# Reshaping a nanobody against ribosome hibernation promoting factor

A phenylalanine on a β-strand marked the middle of the modelled binding site on the target, ribosome hibernation promoting factor from Verrucomicrobiota. Around its aromatic ring lay polar and charged strand residues, with a helix alongside.

Target sequence: MKQHDVIISGHNMELTEAIKNMVHEKAEKLFEHDDHIIRMRVELDYDTHNSSHQAEFIAKGQLEVRGNDHFASAATNDLYKSIDDMVSKLDRMLRRRSRMNKVKRKDTHPVDIPAEIPKAS

Starting nanobody: EVQLLESGGGEVQPGGSLRLSCAASGFTVSSGDMSWYRQAPGKQREWVSVILDDGSTMYAESVKGRFTISRDNAKNTLYLQMSSLRAEDTAVYYCAKNVYTDDYYPSYWGQGTLVTVKP

In silico complex, binder last:
């Protein structure tokens, strides 16, 4: 089984083994979907310095990808949701690139008249 | 076309400060993620800092608390404020623009600016 390089740090919060294991599990899903990922960095922060708003858990992530790095952040009142949201953003970034290439190849609009122009003609 | 030009490097004593600039053209500095990287002689390039489009920042552990990434939309310029500089910070510093394309599209990089911290 491949060991993936995942670096986890915390600020204003304790990194329990449960938190570390959950981060590794989420990170594995990204690595399974993309062979070009070299390393992932995850920063977790508990922000209590906001005004009268609820305290927030902030999850920040960096994917070191061959040729390009990807970054995302999310903040919610639930640490696991913030981690999920951040990972989901990174996953969508990876899929968006692949989907955009496929959409361009499958685009049936090369023969379409742009809807915004024909009114004058 | 995307172009990045770093400046502000030079020689500094340990404990000193420098501000690096990265002038951008072909895109607005606030429209996506931008990063700083550095490469010391004989070493692999390493990531230093990033600022995301929502303003969130991340830093490599070796520079956290000493470096601050920021941007000025009016000047279309990315900055790296470096303080408490150490000999180990000696490197060529590069700014980079993340592009969300497939893995065949490279990040855009500047030419680099040299920072030397005197031993």
């Amino acid at each position: 089984m491949k060991q993936h390089d995942v670096i986890i740090s915390g600020h204003n919060m304790e990194l329990t083994e449960a938190i570390k294991n959950m981060v590794h599990e989420k990170a594995e899903k990204l690595f399974e979907h993309d062979d070009h990922i070299i390393r992932m960095r995850v920063e977790l922060d508990y922000d209590t310095h906001n005004s009268s708003h609820q305290a927030e858990f902030i999850a920040k992530g960096q994917l070191e990808v061959r040729g390009n790095d990807h970054f995302a952040s999310a903040a919610t009142n639930d640490l696991y949701k913030s981690i999920d949201d951040m990972v989901s953003k990174l996953d969508r970034m990876l899929r968006r690139r692949s989907r955009m290439n496929k959409v361009k190849r499958k685009d049936t609009h090369p023969v379409d008249i742009p809807a915004e122009i024909p009114k004058a003609s | 076309e995307v172009q990045l030009l770093e400046s502000g490097g030079g020689e500094v004593q340990p404990g000193g400060s420098l501000r690096l600039s990265c002038a951008a053209s072909g895109f607005t500095v606030s429209s996506g993620d931008m990063s700083w990287y550095r490469q010391a002689p004989g070493k692999q390039r390493e990531w230093v800092s990033v600022i995301l489009d929502d303003g969130s920042t991340m830093y490599a552990e070796s520079v956290k608390g000493r470096f601050t990434i920021s941007r000025d939309n009016a000047k279309n310029t990315l900055y790296l404020q470096m303080s408490s500089l150490r000999a180990e910070d000696t490197a060529v510093y590069y700014c980079a623009k993340n592009v969300y394309t497939d893995d065949y599209y490279p990040s855009y990089w500047g030419q680099g600016t040299l920072v030397t911290v005197k031993p």

Every structure here was calculated, and every gain or loss was a computer estimate rather than a measurement. Residues are numbered sequentially along each chain, not by an antibody scheme.

In the starting model, the binder's Trp47, Val50, Leu52 and Asn98 gathered around that ring, target Phe71. The binder's CDR2 loop lay against the strands, while CDR3 reached the helix. Each trial made one swap in the reference, meaning the best design up to that point.

## Trial 1: p.Tyr100Lys

Lysine replaced the binder's Tyr100, a CDR3 residue that rested against target His70 on a strand and Met93 on the helix. The swap was predicted to impair binding, so the starting design remained the reference.

The variant could not be placed reliably on the target, leaving its contacts unknown. A flexible, charged lysine was probably a poor substitute for a flat ring between strand and helix.

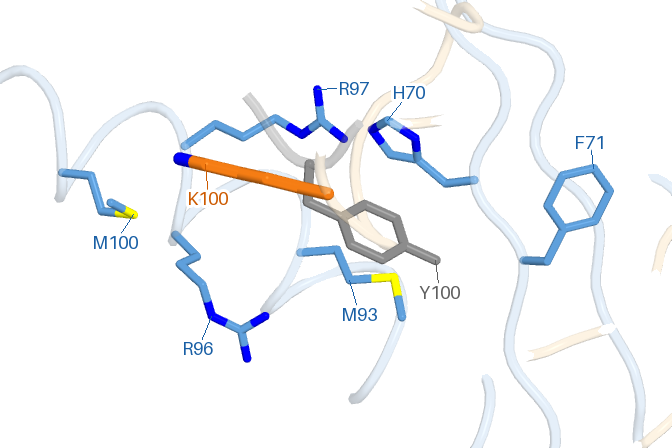
The p.Tyr100Lys variant laid onto the earlier pose, with the old side chain gray, the new one orange, and target residues, including His70 and Met93, blue. In every panel, a dashed line is a polar contact in that particular model; a bond that most other predictions lack is treated as absent in the text.

## Trial 2: p.Leu52Ile

In CDR2, the binder's Leu52 touched target Phe71 and Ala72 before it was changed to isoleucine. This variant was expected to be a stronger binder and became the reference.

Ile52 kept the same partners while the nanobody shifted on the target. The two side chains are equal in size, but isoleucine branches nearer the backbone, so the gain plausibly came from a better match of shape.

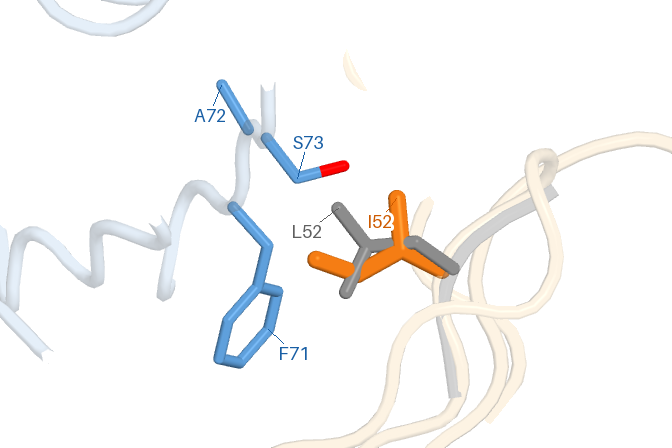
The p.Leu52Ile swap beside target Phe71, Ala72 and Ser73, with the old binder laid onto the new pose.

## Trial 3: p.Met58Asn

The binder's Met58, also in CDR2, stretched across target Glu43, Lys60, Gly61 and Gln62. Exchanging it for asparagine was expected to hurt, and the swap was dropped.

The nanobody adopted a different pose, in which Asn58 hydrogen-bonded to target His70 and lay against both that residue and Met93. A short polar amide apparently could not reproduce methionine's fit across the strands, and its new hydrogen bond did not signal a better interface overall.

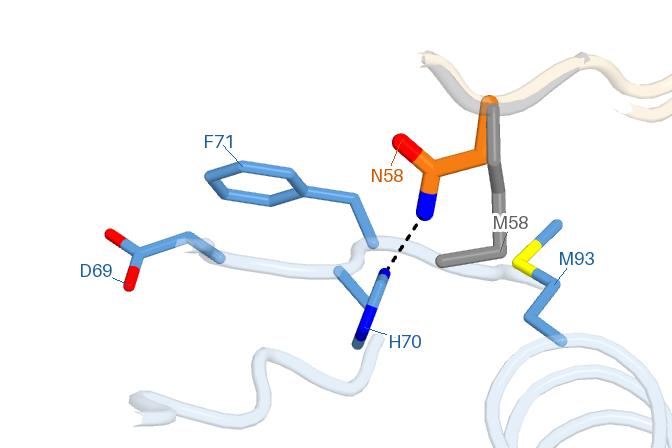
The p.Met58Asn swap near target Asp69, His70, Phe71 and Met93, with the old binder laid onto the new pose.

## Trial 4: p.Ile52Val

Valine took the place of the binder's Ile52, which contacted target Phe71 and Ala72. The result was expected to be a much weaker binder, and isoleucine stayed.

No dependable arrangement of the complex emerged. Valine branches as isoleucine does but is one carbon smaller, suggesting that reach mattered here as well as branching.

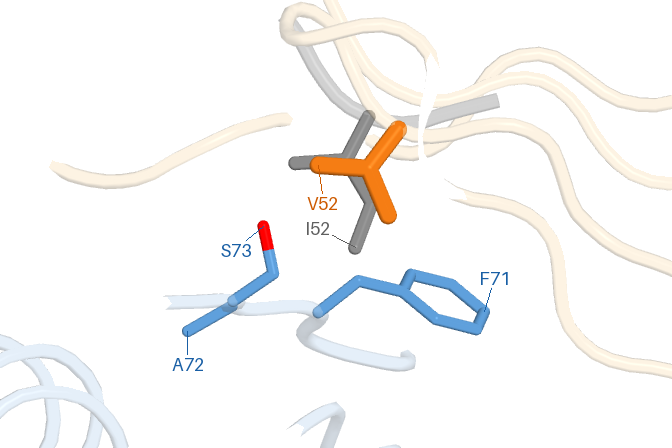
Close-up of p.Ile52Val with target Phe71, Ala72 and Ser73.

## Trial 5: p.Tyr100Ser

This swap put serine where the binder's Tyr100 met target His70 and Met93. It was predicted to impair binding severely and was not kept.

The variant's position on the target was uncertain. Serine retains a hydroxyl but holds it close to the backbone, and it probably left bare the surface that the ring had covered.

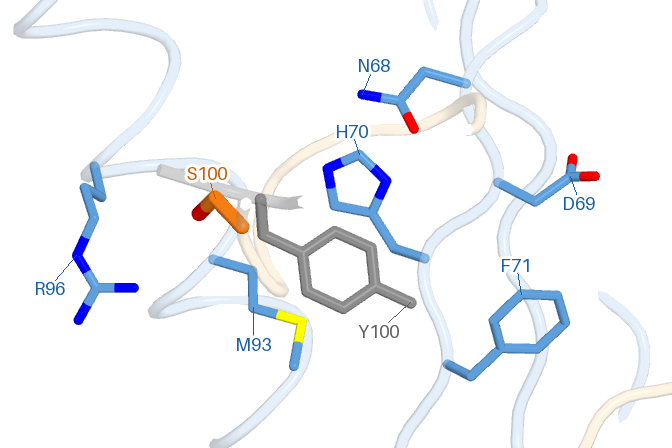
The p.Tyr100Ser variant on the earlier pose, near target His70, Met93 and Arg96.

## Trial 6: p.Tyr100Asn

Asparagine was tried in place of the same binder tyrosine, the neighbour of target His70 and Met93. The swap was expected to hurt greatly, so the reference kept Tyr100.

The model offered no trustworthy contacts. With lysine, serine and asparagine all falling short, the likeliest shared cause was the loss of a broad aromatic face.

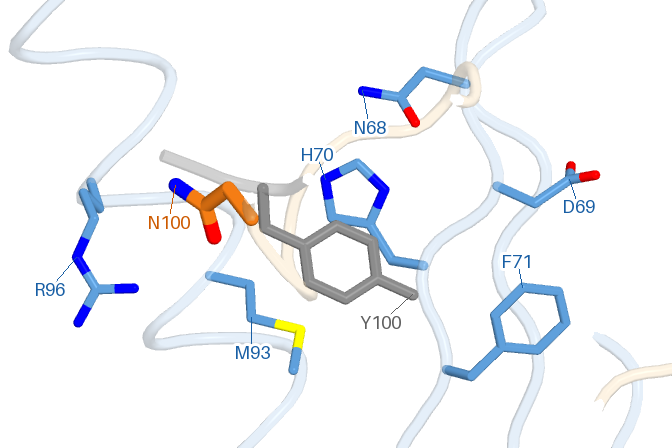
The p.Tyr100Asn variant on the earlier pose, near target His70, Met93 and Arg96.

## Trial 7: p.Met58Tyr

Tyrosine replaced the binder's Met58 over target Glu43, Lys60, Gly61 and Gln62. A far weaker binder was expected, and methionine was retained.

The complex did not settle into a credible pose. Methionine is slender and can bend along a strand surface, whereas a rigid ring may have been too bulky. Taken with the asparagine result, this suggested a need for both length and flexibility.

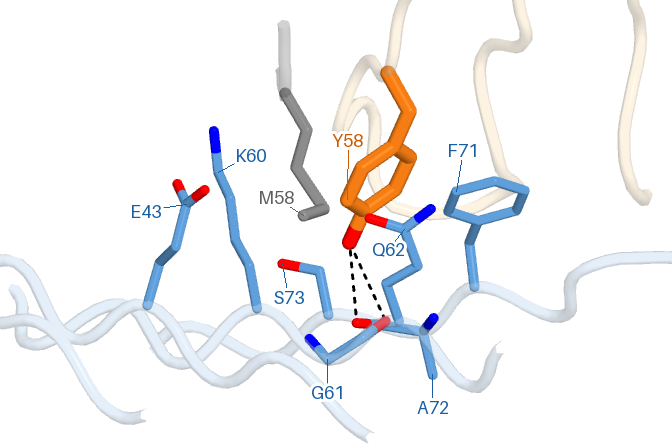
Close-up of p.Met58Tyr with target residues including Glu43, Lys60, Gly61 and Gln62.

## Trial 8: p.Thr57Tyr

The binder's Thr57, in CDR2, made a backbone hydrogen bond with target Lys60. Changing it to tyrosine was predicted to impair binding sharply, and the reference stood.

No new contacts could be assigned with confidence. Tyrosine has the same backbone groups, so the old bond alone did not explain the loss. Threonine's β-branched side chain may have helped hold the backbone in a suitable shape.

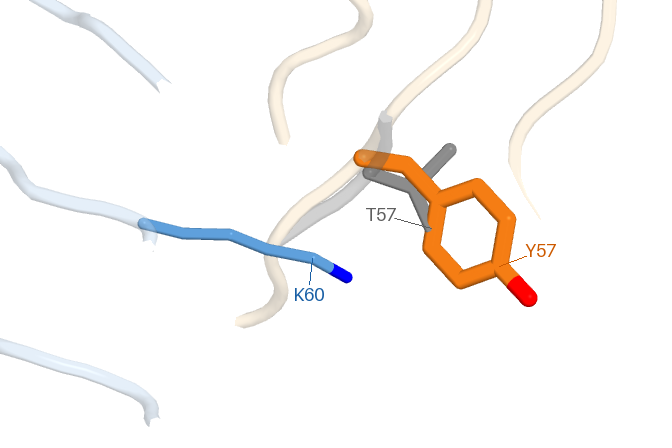
The p.Thr57Tyr variant on the earlier pose, beside target Lys60.

## Trial 9: p.Tyr59Lys

Lysine was substituted for the binder's Tyr59, a CDR2 residue that only grazed target Glu43. This was expected to hurt badly, and Tyr59 stayed.

Although lysine could in principle pair with glutamate, the variant had no reliable placement. The tyrosine may have mattered mainly within the nanobody, supporting the segment that carried Thr57 and Met58.

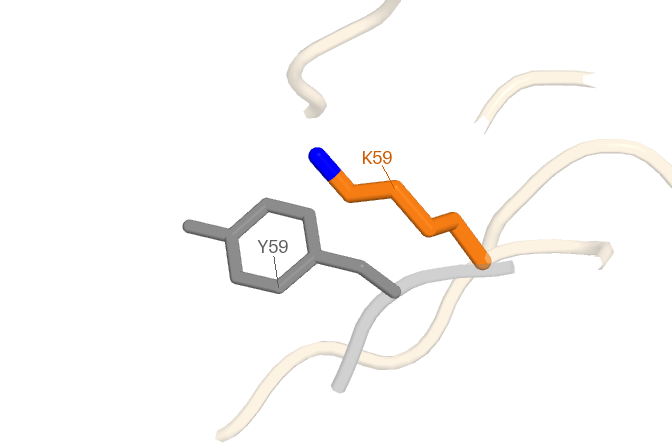
Close-up of p.Tyr59Lys, with no target residue near enough to be drawn.

## Trial 10: p.Val50Tyr

The binder's Val50, in CDR2, sat against target Phe71. With tyrosine there, the nanobody was expected to be a much weaker binder, and the swap was discarded.

How this variant would meet the target remained unresolved. Aromatic rings can stack, but they need room. Binder side chains already surrounded target Phe71, so the larger residue probably crowded the cluster.

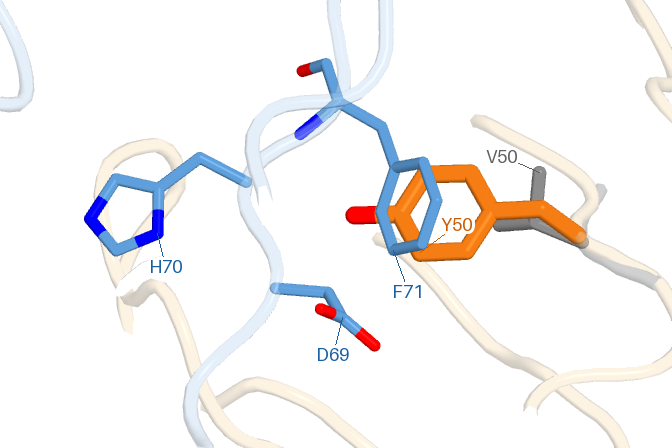
The p.Val50Tyr variant on the earlier pose, with target Asp69, His70 and Phe71.

## Trial 11: p.Tyr104Glu

Glutamate replaced the binder's Tyr104, a CDR3 residue that leaned on the target's identically numbered Lys104. The swap was predicted to improve binding and joined Ile52 in the reference.

Glu104 had no persistent partner on the target. The pose shifted, and binder Asn98 lost its packing against target Phe71, so direct contacts did not account for the gain. One possibility was a longer-range attraction to this lysine- and arginine-rich stretch of the target.

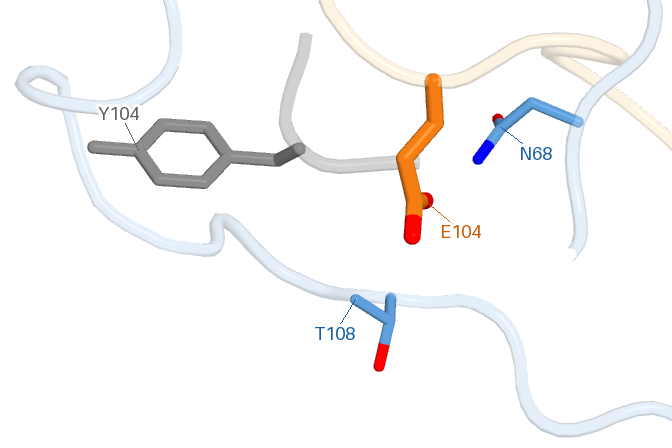
The p.Tyr104Glu swap near target Asn68 and Thr108, with the old binder laid onto the new pose.

## Trial 12: p.Ser107Glu

In CDR3, the binder's Ser107 had hydrogen-bonded to target Asn68 at the start but lacked a consistent contact in the current reference. Glutamate there was expected to hurt severely, and serine was kept.

No convincing complex was obtained, and the cause was unclear. A longer, charged side chain may have disturbed the loop, which already carried several acidic residues.

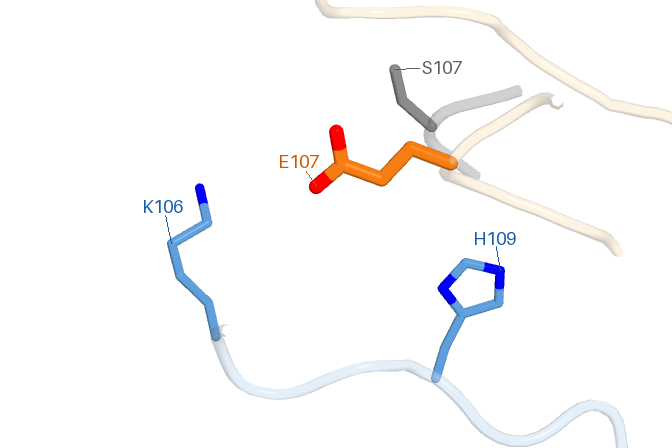
The p.Ser107Glu variant on the earlier pose, with target Lys106 and His109.

## Trial 13: p.Glu104Ile

The binder's Glu104, which held no lasting contact with the target, was changed to isoleucine. This was predicted to impair binding greatly, so glutamate remained.

The variant's pose was too uncertain to interpret. Glutamate had now outperformed both tyrosine and isoleucine, consistent with an exposed position that preferred a charged, well-hydrated side chain.

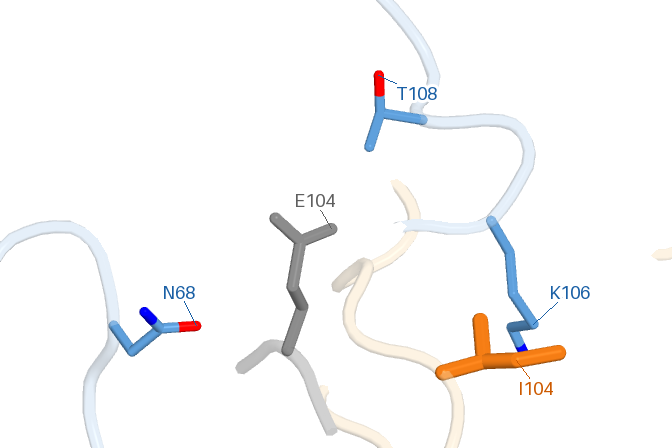
The p.Glu104Ile variant on the earlier pose, with target Asn68, Lys106 and Thr108.

## Trial 14: p.Met58Tyr

Tyrosine was tried at binder position 58 with Glu104 now present. In this reference, Met58 touched target Arg41 as well as Glu43, Lys60, Gly61 and Gln62. The variant was expected to be a far weaker binder and was set aside.

Once more, it could not be positioned with confidence. The change in CDR3 had apparently done nothing to accommodate a rigid ring in CDR2.

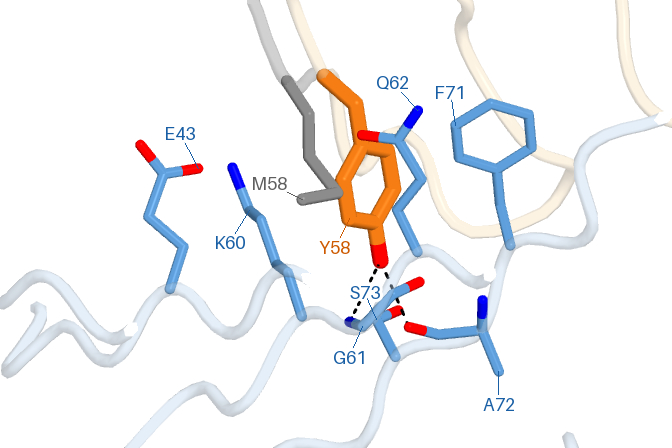
Close-up of p.Met58Tyr with target residues including Glu43, Lys60, Gln62 and Phe71.

## Trial 15: p.Ile52Gln

Glutamine replaced the binder's Ile52 next to target Phe71 and Ala72. The swap was expected to hurt a great deal, leaving the reference unchanged.

The model gave no firm binding geometry. A polar amide was probably ill suited to this nonpolar patch, where even leucine and valine had fared worse than isoleucine.

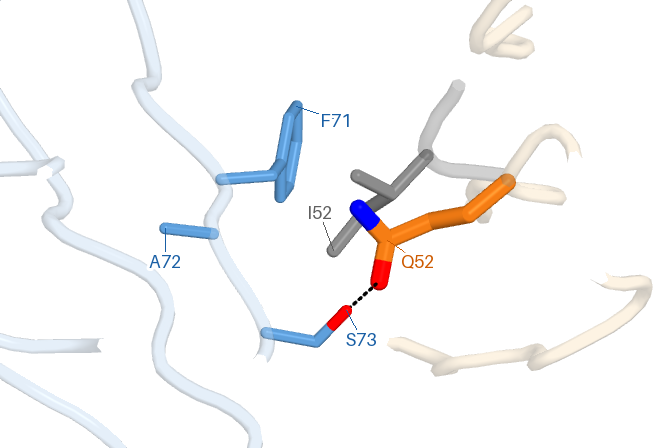
Close-up of p.Ile52Gln with target Phe71, Ala72 and Ser73.

## Trial 16: p.Pro106Arg

Arginine took the place of the binder's Pro106, a CDR3 residue without a stable target contact. This swap was expected to help and was carried forward.

Arg106 found no regular partner either, but the pose shifted and its binder neighbour Tyr105 came to rest against target Arg97. The benefit was probably indirect: removing proline's backbone constraint may have let the loop bring that tyrosine to the helix.

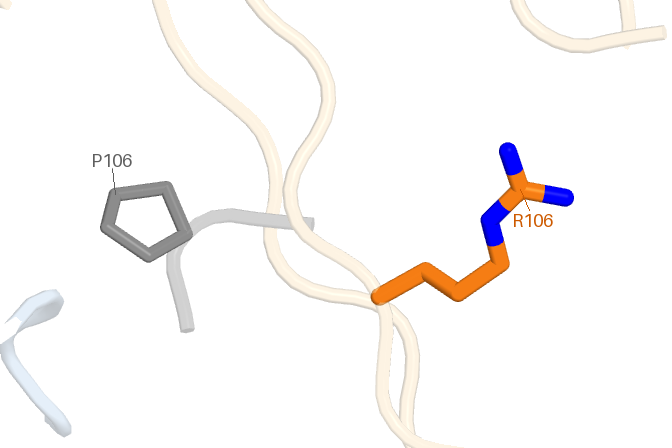
The p.Pro106Arg swap, with the old binder laid onto the new pose and no target residue near enough to be drawn.

## The resulting design

The best design combined p.Leu52Ile, p.Tyr104Glu and p.Pro106Arg. It was expected to be a much stronger binder than the starting nanobody, although its modelled interface was only moderately certain.

Final sequence: EVQLLESGGGEVQPGGSLRLSCAASGFTVSSGDMSWYRQAPGKQREWVSVIIDDGSTMYAESVKGRFTISRDNAKNTLYLQMSSLRAEDTAVYYCAKNVYTDDEYRSYWGQGTLVTVKP

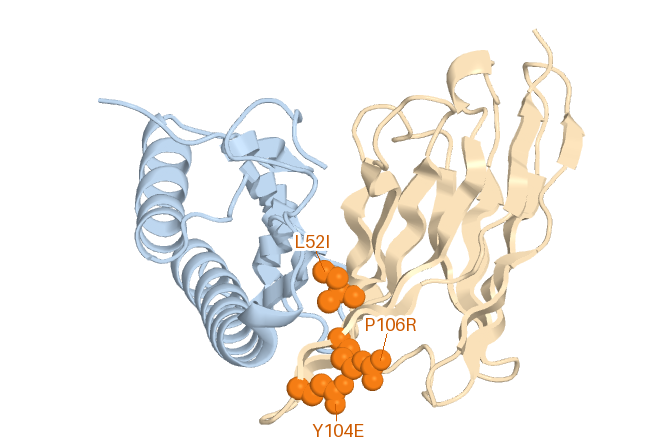
The whole final complex, with the target pale blue, the binder pale orange and the side chains that differ from the start as orange spheres.

## What this target wants from a binder

The predictions favored a close, largely nonpolar fit around target Phe71, supplied by binder Trp47, a compact Val50 and isoleucine at 52. They also favored a long, flexible methionine at 58 across the strands and an aromatic residue at 100. In the final model, binder Tyr100 hydrogen-bonded to target His70 and touched Met93 and Arg96, while binder Tyr105 lay against target Asn68, His70 and Arg97.

Polar contacts completed the interface, though most were never varied. Binder Tyr37 and Asn98 hydrogen-bonded to target Asp69, binder Asp54 to target Ser73, and binder Ser107 to target Asn68. Binder Thr57 kept its backbone bond with target Lys60, and binder Lys64 formed a salt bridge with target Glu43.

Away from direct contact, the predictions favored glutamate at binder position 104 and arginine over proline at 106. They disfavored tyrosine at 50, 57 or 58, smaller or polar replacements at 52 and 58, loss of the ring at 59 or 100, isoleucine at 104 and glutamate at 107.